The target is D,D-heptose 1,7-bisphosphate phosphatase from Alphaproteobacteria, possibly represented here by a single domain. Its site is a patch of loops and adjoining helices that mixes aromatic side chains, exposed backbone and charged residues.

Target sequence: MKSPRHTERRYSAPVPESPSSQPPRPALFLDRDGVLNEDHGYVSRWEDFRWIPGAREAVAAFNRAGWLVIVVTNQSGVGRGFYTEDAVRVLHARMAEDLATVGAHIDAFYYAPQHPEAPVDAYRHPDPPLRKPNPGMILQALADWPIDRDASLLIGDKPSDLEAALRAGIKGVLFEGGDLRQFLADEALLPT

Starting nanobody (VHH): QVQLQESGGGLVQAGGSLRLSCTTSGFTFRTIFMSWFRQAPGEEREFVGAIRTSGSSGDYADSVKGRFTISRDNAKNTFYLQMNSLKTEDTAVYYCARAPDPDYDDGPFVWGQGTQVTVSS

Backbone model:
Amino acid sequence: MKSPRHTERRYSAPVPESPSSQPPRPALFLDRDGVLNEDHGYVSRWEDFRWIPGAREAVAAFNRAGWLVIVVTNQSGVGRGFYTEDAVRVLHARMAEDLATVGAHIDAFYYAPQHPEAPVDAYRHPDPPLRKPNPGMILQALADWPIDRDASLLIGDKPSDLEAALRAGIKGVLFEGGDLRQFLADEALLPT
Amino acid sequence: QVQLQESGGGLVQAGGSLRLSCTTSGFTFRTIFMSWFRQAPGEEREFVGAIRTSGSSGDYADSVKGRFTISRDNAKNTFYLQMNSLKTEDTAVYYCARAPDPDYDDGPFVWGQGTQVTVSS
Repeated sequence: MKSPRHTERRYSAPVPESPSSQPPRPALFLDRDGVLNEDHGYVSRWEDFRWIPGAREAVAAFNRAGWLVIVVTNQSGVGRGFYTEDAVRVLHARMAEDLATVGAHIDAFYYAPQHPEAPVDAYRHPDPPLRKPNPGMILQALADWPIDRDASLLIGDKPSDLEAALRAGIKGVLFEGGDLRQFLADEALLPT
Repeated sequence: QVQLQESGGGLVQAGGSLRLSCTTSGFTFRTIFMSWFRQAPGEEREFVGAIRTSGSSGDYADSVKGRFTISRDNAKNTFYLQMNSLKTEDTAVYYCARAPDPDYDDGPFVWGQGTQVTVSS
């Protein structure tokens, strides 16, 4: 009897053309919990979701500047049996809908559901390639999108986010709370 | 030490209903989720559903959506699985489970001993 142990899932639609046929663009990689939304543990439902102040405005600013905006998020609550992948996709769809009301968008969502202690075989892996600090989600986005790696940036709130960025050859910056747009302005990271 | 005890299993005809209970006892850290799993003979363990302790609704495996509902009674330290429209493929040992709080997350799930559910045609 076999079960899939390393199912790779994509939330975003495939690009219309191969990445090599489009000019590269800088990408803003964003952690979700603690960067885009307040993190109170295993946020999985819209009713529990609250934007970090300035988060929607930051996304909009990078949209206007022609950057790709890409979410890379550990979602071990799936592997640990707290919620389903469908719950993750539904929440990400609601985020996208809410961003649209302010003229903003996220180009792709990537999530990593596996955990070393997952109670079911399908999500159990001692060192999941997609789970930060491993760079798998970032590397997948680099393969899927025409990204200028050297011009790109990752914003995370944990050391594991910065390590994933480092392993992928992307500049990583630590966000420690407050207003995200103001933080980016203060660090001279907003595109002009 | 947190201990979990399932009860309420038994034999039921297809189309019937059953309510399982999971009672918690012992020293507890903050619990964010309580989960149900099941395992049929010769099969791998399967996620059934989970509920956040602060929430009013749960999240469920596709195979049980619309038929199973998780609820809780905090005054009794009890966590329920209401199973309706039961099918023979729901036959399994049912386990409730609790993961450690993320702030103290350094151990395996706490599991109950399980309760047998048998659905006859």

All structures here are computed, so every effect on binding is a prediction rather than a measurement. Numbering is sequential along each chain and follows no antibody scheme.

In the starting design, binder Phe33 in CDR1 rests against target Tyr42 and Phe82. From CDR2, Arg52 hydrogen-bonds to the target backbone at Gly41 and Tyr42 and forms a salt bridge with target Asp48. CDR3 meets target Arg80, while framework Phe37 and Trp111 cover target Pro119. Each variant is built from and compared with the incumbent, the best design so far.

D59T, in CDR2, is predicted to bind far worse than the starting design. Binder Asp59 lies against target Tyr83 and Thr84 and hydrogen-bonds to the latter's backbone and side chain. Branched, neutral threonine may be unable to reproduce that arrangement, although the variant cannot be placed reliably enough to tell.

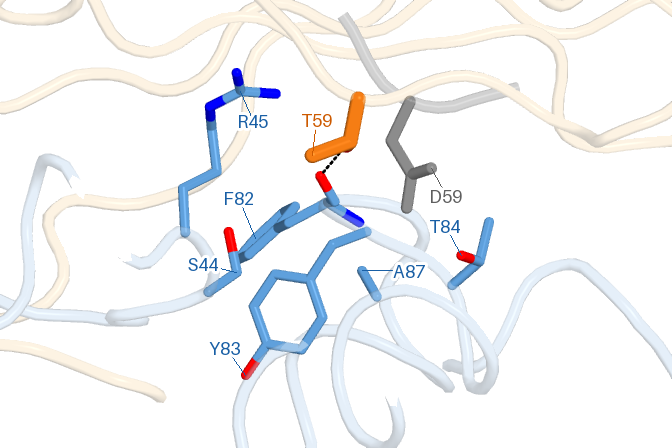
D59T is shown near target Tyr83 and Thr84, with the old side chain gray, the new one orange and target residues blue. The close-ups each come from a single predicted structure, whose polar contacts are dashed; the text counts only contacts that most of the models share.

G55S/D59Y, both in CDR2, is predicted to bind better and becomes the incumbent. Binder Ser55 hydrogen-bonds to target Arg45, where glycine had no stable partner. Tyr59 exchanges the target Thr84 contacts for hydrogen bonds to target Ser44 and Arg45 and packing against Arg45, Tyr83 and Ala87. The binder backbone also gains hydrogen bonds from Ser57 to target Arg45, and from Asp105 and Gly107 to target Arg80. A ring tipped with a hydroxyl plausibly suits this partly polar surface, but the two substitutions share the credit.

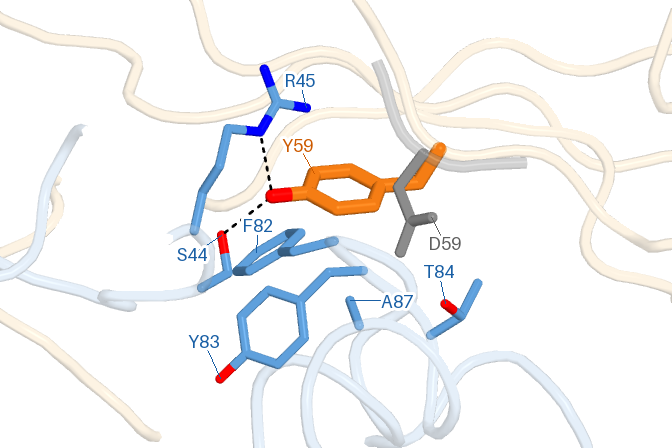
D59Y is shown with target Ser44, Arg45, Tyr83, Thr84 and Ala87.

With F33K, in CDR1, the nanobody is predicted to bind far worse. The incumbent's Phe33 nestles among target Tyr42, Phe82 and Tyr83, whereas the lysine variant has no dependable placement. Putting a flexible, charged chain among these rings probably sacrifices packing and adds the cost of shielding a charge from water.

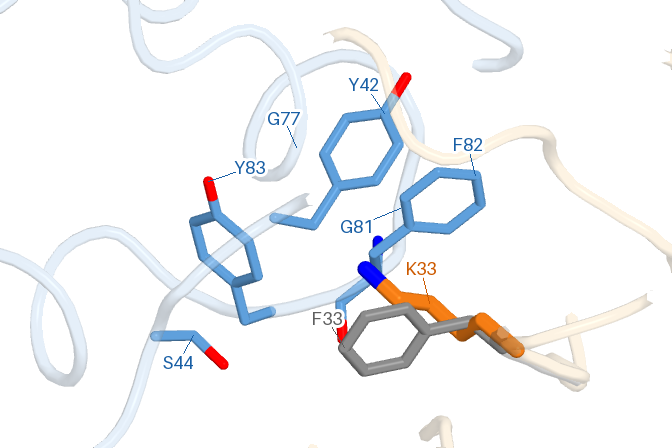
F33K is overlaid on the incumbent's pose beside target Tyr42, Phe82 and Tyr83.

F33K/G107S is also predicted to bind much worse. Binder Gly107, in CDR3, reaches target Arg80 through its backbone, which serine could in principle do too. No credible complex emerges, however, and losing Phe33 seems sufficient to explain that, leaving the serine's effect unknown.

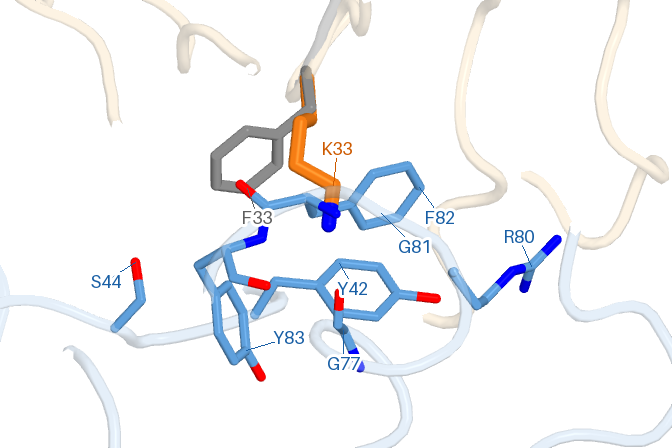
F33K is superimposed on the incumbent's pose near target Tyr42, Arg80, Phe82 and Tyr83.

The CDR3 substitution F109M is predicted to bind better and is carried forward. Both side chains lie against target Arg80, Phe82 and Pro119, so the contacts do not explain the gain. Methionine remains hydrophobic but is more flexible, and may settle more easily against this surface.

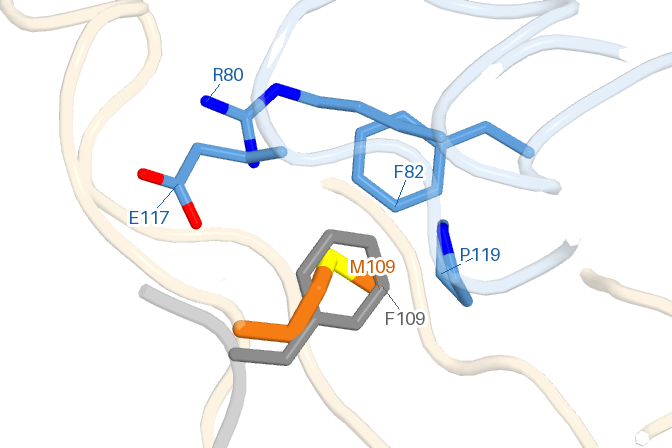
F109M is shown with target Arg80, Phe82 and Pro119.

S56T/G107S is predicted to bind better still, and both substitutions join the incumbent. Binder position 56, in CDR2, has no persistent contact before or after, and Ser107 retains the backbone hydrogen bond to target Arg80. Elsewhere, binder Ile32 comes to rest on target Gly41, while Met109 loses its contact with target Pro119. The benefit may come from a small adjustment of the loops and cannot be assigned to either substitution.

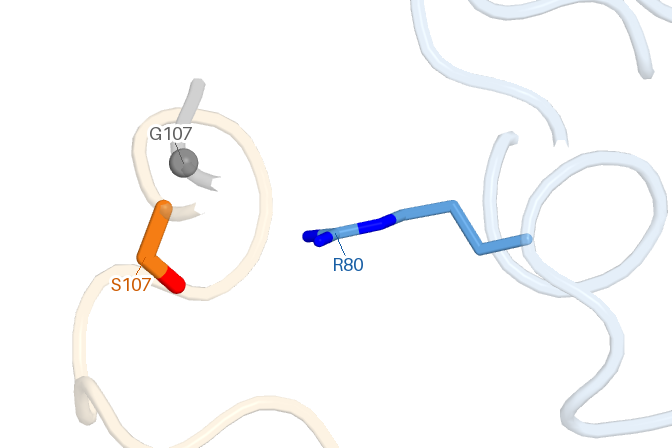
G107S is shown beside target Arg80.

F33K/A99L is predicted to bind far worse than this new incumbent. Binder Ala99, in CDR3, only grazes target Arg80 and Phe82, so leucine might either fill space or crowd them. The variant's placement is too uncertain to decide, and removing the Phe33 ring could account for the result alone.

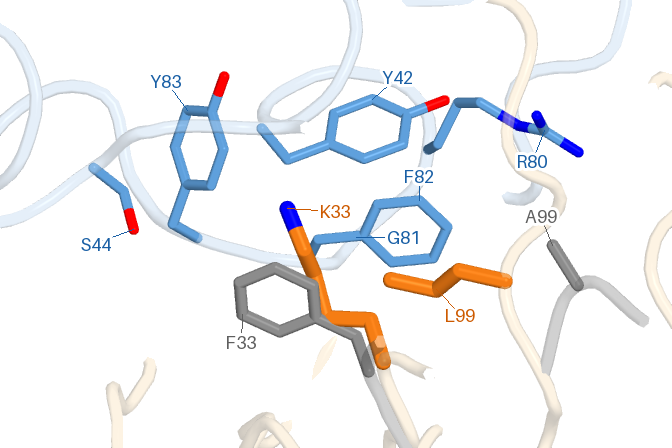
F33K/A99L is overlaid on the incumbent's pose among target Tyr42, Arg80, Phe82 and Tyr83.

On its own in the current background, F33K is again predicted to bind far worse. The packing against target Tyr42, Phe82 and Tyr83 gives way to a poorly defined complex, suggesting that the accepted substitutions have not eased the dependence on binder Phe33.

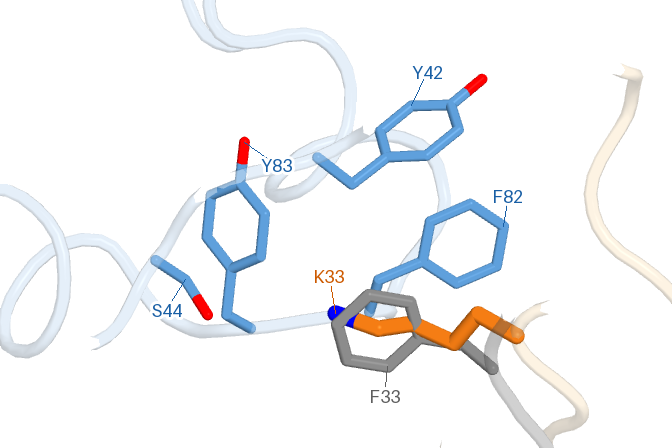
F33K is shown with target Tyr42, Ser44, Phe82 and Tyr83.

The CDR2 pair S54I/Y59D is predicted to bind much worse. Binder Asp59 recovers its original contacts with target Thr84 but gives up those that tyrosine made with Ser44, Arg45 and Ala87. The backbone of binder Gly58 releases target Arg45, and the binder's own Arg45 loses its hold on target Pro119. These losses offer an explanation, though Ile54 could contribute despite having no lasting contact.

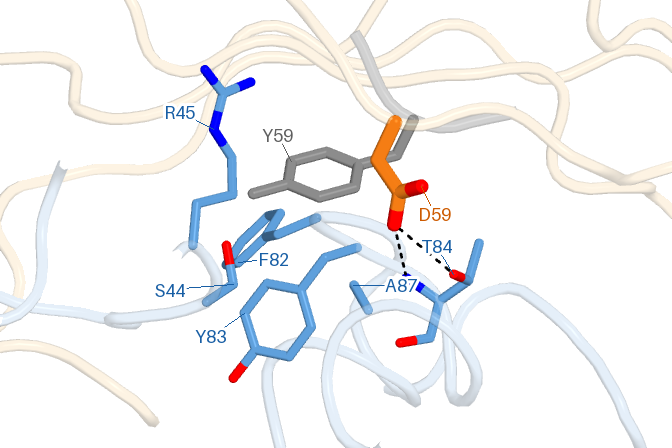
Y59D is shown with target Ser44, Arg45, Tyr83 and Thr84.

S55Y/Y59N is likewise predicted to bind far worse. Binder Tyr55 trades serine's hydrogen bond to target Arg45 for packing against Arg45 and Asp48 and a hydrogen bond to Asp48. Binder Asn59 keeps only the contact with target Tyr83, and Ile32 leaves target Gly41. The new contacts at position 55 may not make up for the smaller residue at 59, or may themselves be unfavorable.

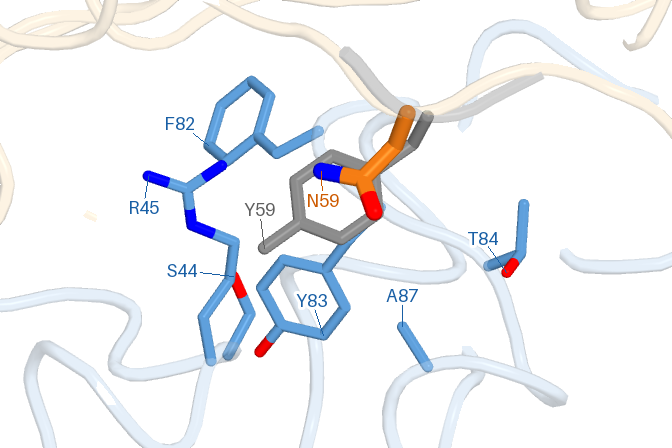
Y59N is shown with target Ser44, Arg45, Tyr83 and Ala87.

F33W/Y104W, which enlarges aromatic residues in CDR1 and CDR3, is predicted to bind far worse. Binder Trp33 still meets target Tyr42, Phe82 and Tyr83, and Trp104, like tyrosine, merely brushes target Arg80. However, binder Arg52 loses its hydrogen bonds to the target backbone at Gly41 and Tyr42, and Ile32 no longer rests on Gly41. The larger ring at 33 may displace its neighbors, although this variant does not isolate it.

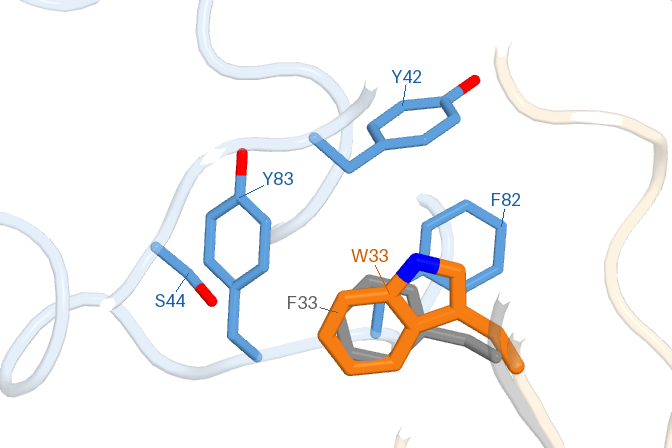
F33W is shown with target Tyr42, Phe82 and Tyr83.

With F33K/R52S, the design is predicted to bind much worse. The pair removes both the ring that sits in the target's aromatic cluster and the arginine that links target Gly41, Tyr42 and Asp48. No trustworthy arrangement of the complex remains.

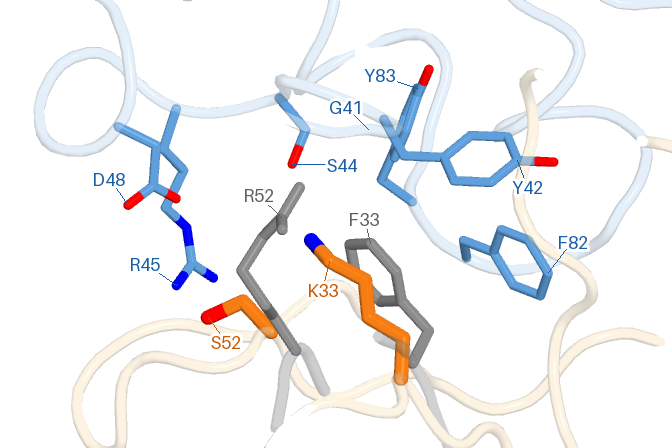
F33K/R52S is overlaid on the incumbent's pose near target Gly41, Tyr42, Asp48 and Phe82.

R52S alone is predicted to bind far worse as well. Serine makes no stable contact, leaving the target backbone at Gly41 and Tyr42, and the carboxylate of Asp48, without their arginine partner. Binder Gly58 also loses its bond to target Arg45. New contacts from binder Tyr59 to the backbone of target Ser44 and from Met109 to target Arg80 do not compensate, which suggests that arginine's reach and charge matter here.

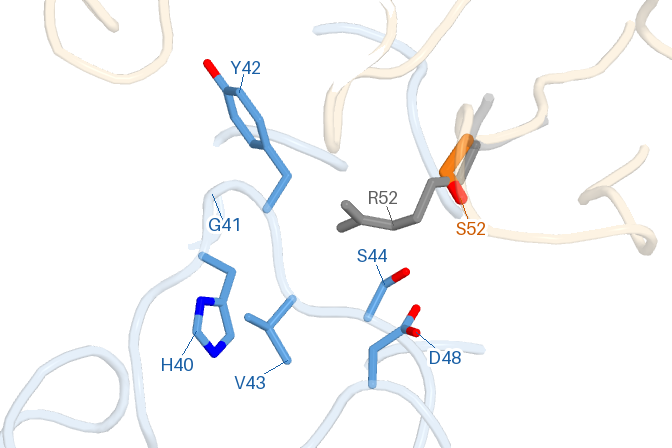
R52S is shown with target Gly41, Tyr42 and Asp48.

F33M/Y59Q is predicted to bind much worse. Binder Met33 touches target Tyr42 and Phe82 but misses Tyr83. Gln59 keeps the hydrogen bond to target Ser44 and some packing, but lacks the bond to target Arg45 and the contact with Ala87. Hydrogen bonds from binder Arg45 to target Pro119 and from binder Asp105 to target Tyr42 also disappear, although Met109 gains contact with target Arg80. Flexible chains appear to be poor replacements for rings at one or both positions.

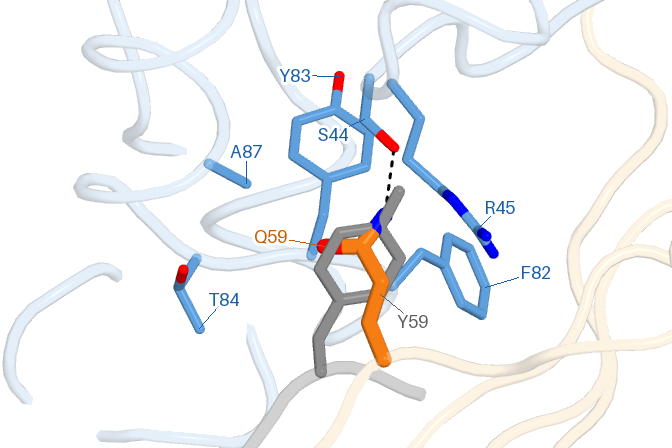
Y59Q is shown with target Ser44, Arg45, Tyr83 and Ala87.

By itself, S54I is predicted to bind far worse. Binder Ser54 has no consistent target partner, yet the variant cannot be positioned with confidence, so direct contacts give no explanation. A bulky, branched residue may disturb the shape of CDR2. The earlier S54I/Y59D result therefore cannot be attributed to position 59 alone.

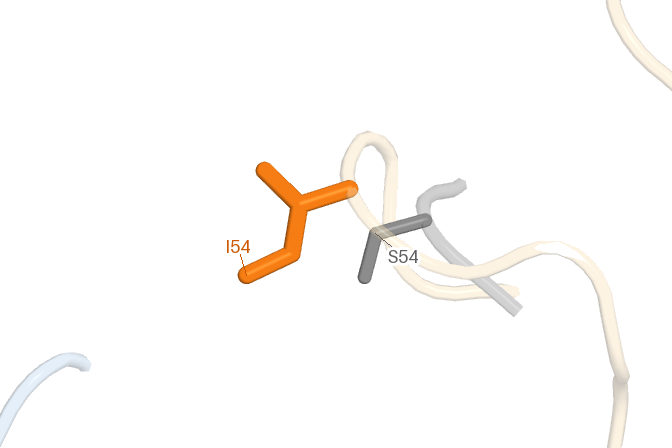
S54I is shown with no target residue near enough to be drawn.

Y104G, in CDR3, is predicted to bind about as well as the incumbent, which stays in place. Binder Tyr104 only skims target Arg80, and glycine makes similarly marginal contact with target Tyr42 and Arg80. The ring appears to add little to this interface.

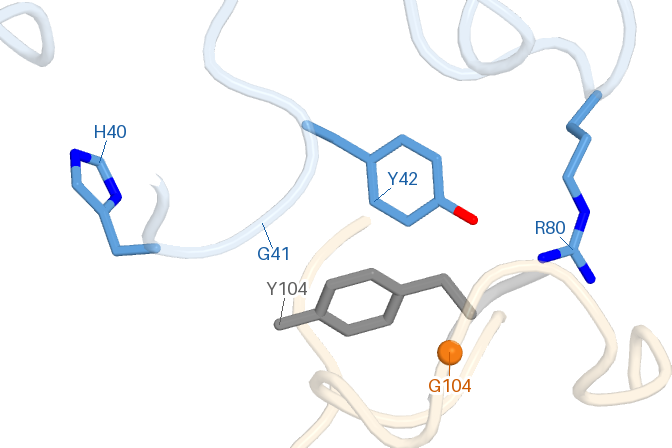
Y104G is shown with target His40, Gly41, Tyr42 and Arg80.

Y104F leaves predicted binding essentially unchanged and is not adopted. Phenylalanine keeps the glancing contact with target Arg80, so the hydroxyl seems dispensable. Binder Ile32 loses its packing against target Gly41 without evident cost.

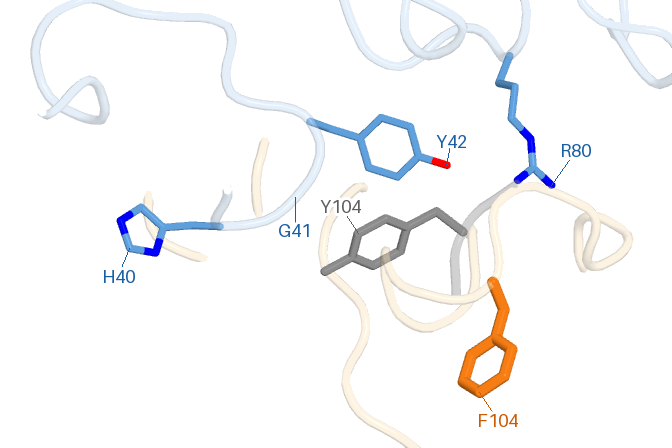
Y104F is shown with target His40, Gly41, Tyr42 and Arg80.

The best design overall carries G55S/S56T/D59Y/G107S/F109M. It is predicted to bind far better than the starting nanobody, and its interface is modeled with confidence.

Final sequence: QVQLQESGGGLVQAGGSLRLSCTTSGFTFRTIFMSWFRQAPGEEREFVGAIRTSSTSGYYADSVKGRFTISRDNAKNTFYLQMNSLKTEDTAVYYCARAPDPDYDDSPMVWGQGTQVTVSS

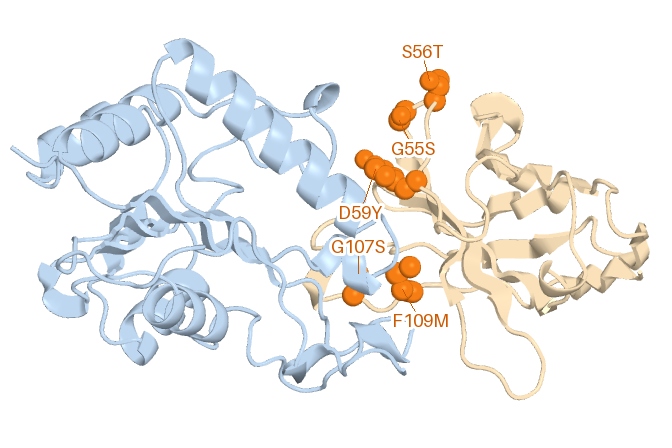
The final complex is shown with the target pale blue, the binder pale orange and the side chains that differ from the start as orange spheres.

The predictions favor a binder with phenylalanine at 33, seated among target Tyr42, Phe82 and Tyr83, and arginine at 52, joining the target's Gly41–Tyr42 backbone to Asp48. Single substitutions support both choices. They also favor tyrosine at 59 with serine at 55, engaging the target around Ser44 and Arg45, although that evidence comes from paired changes. In CDR3, methionine at 109 is preferred to phenylalanine against target Phe82, and Ser107, favored together with Thr56, holds target Arg80 through its backbone. Binder Asp105 forms a salt bridge with target Arg131 in the final model, and framework Phe37, Arg45 and Trp111 surround target Pro119, but these positions are untested.

On the same predictions, the changes to avoid are lysine at 33, serine at 52, isoleucine at 54 and threonine at 59. Tryptophan or methionine at 33, and aspartate, asparagine or glutamine at 59, are disfavored with less certainty because their effects are not isolated. Position 104 accepts glycine or phenylalanine with little predicted change in binding.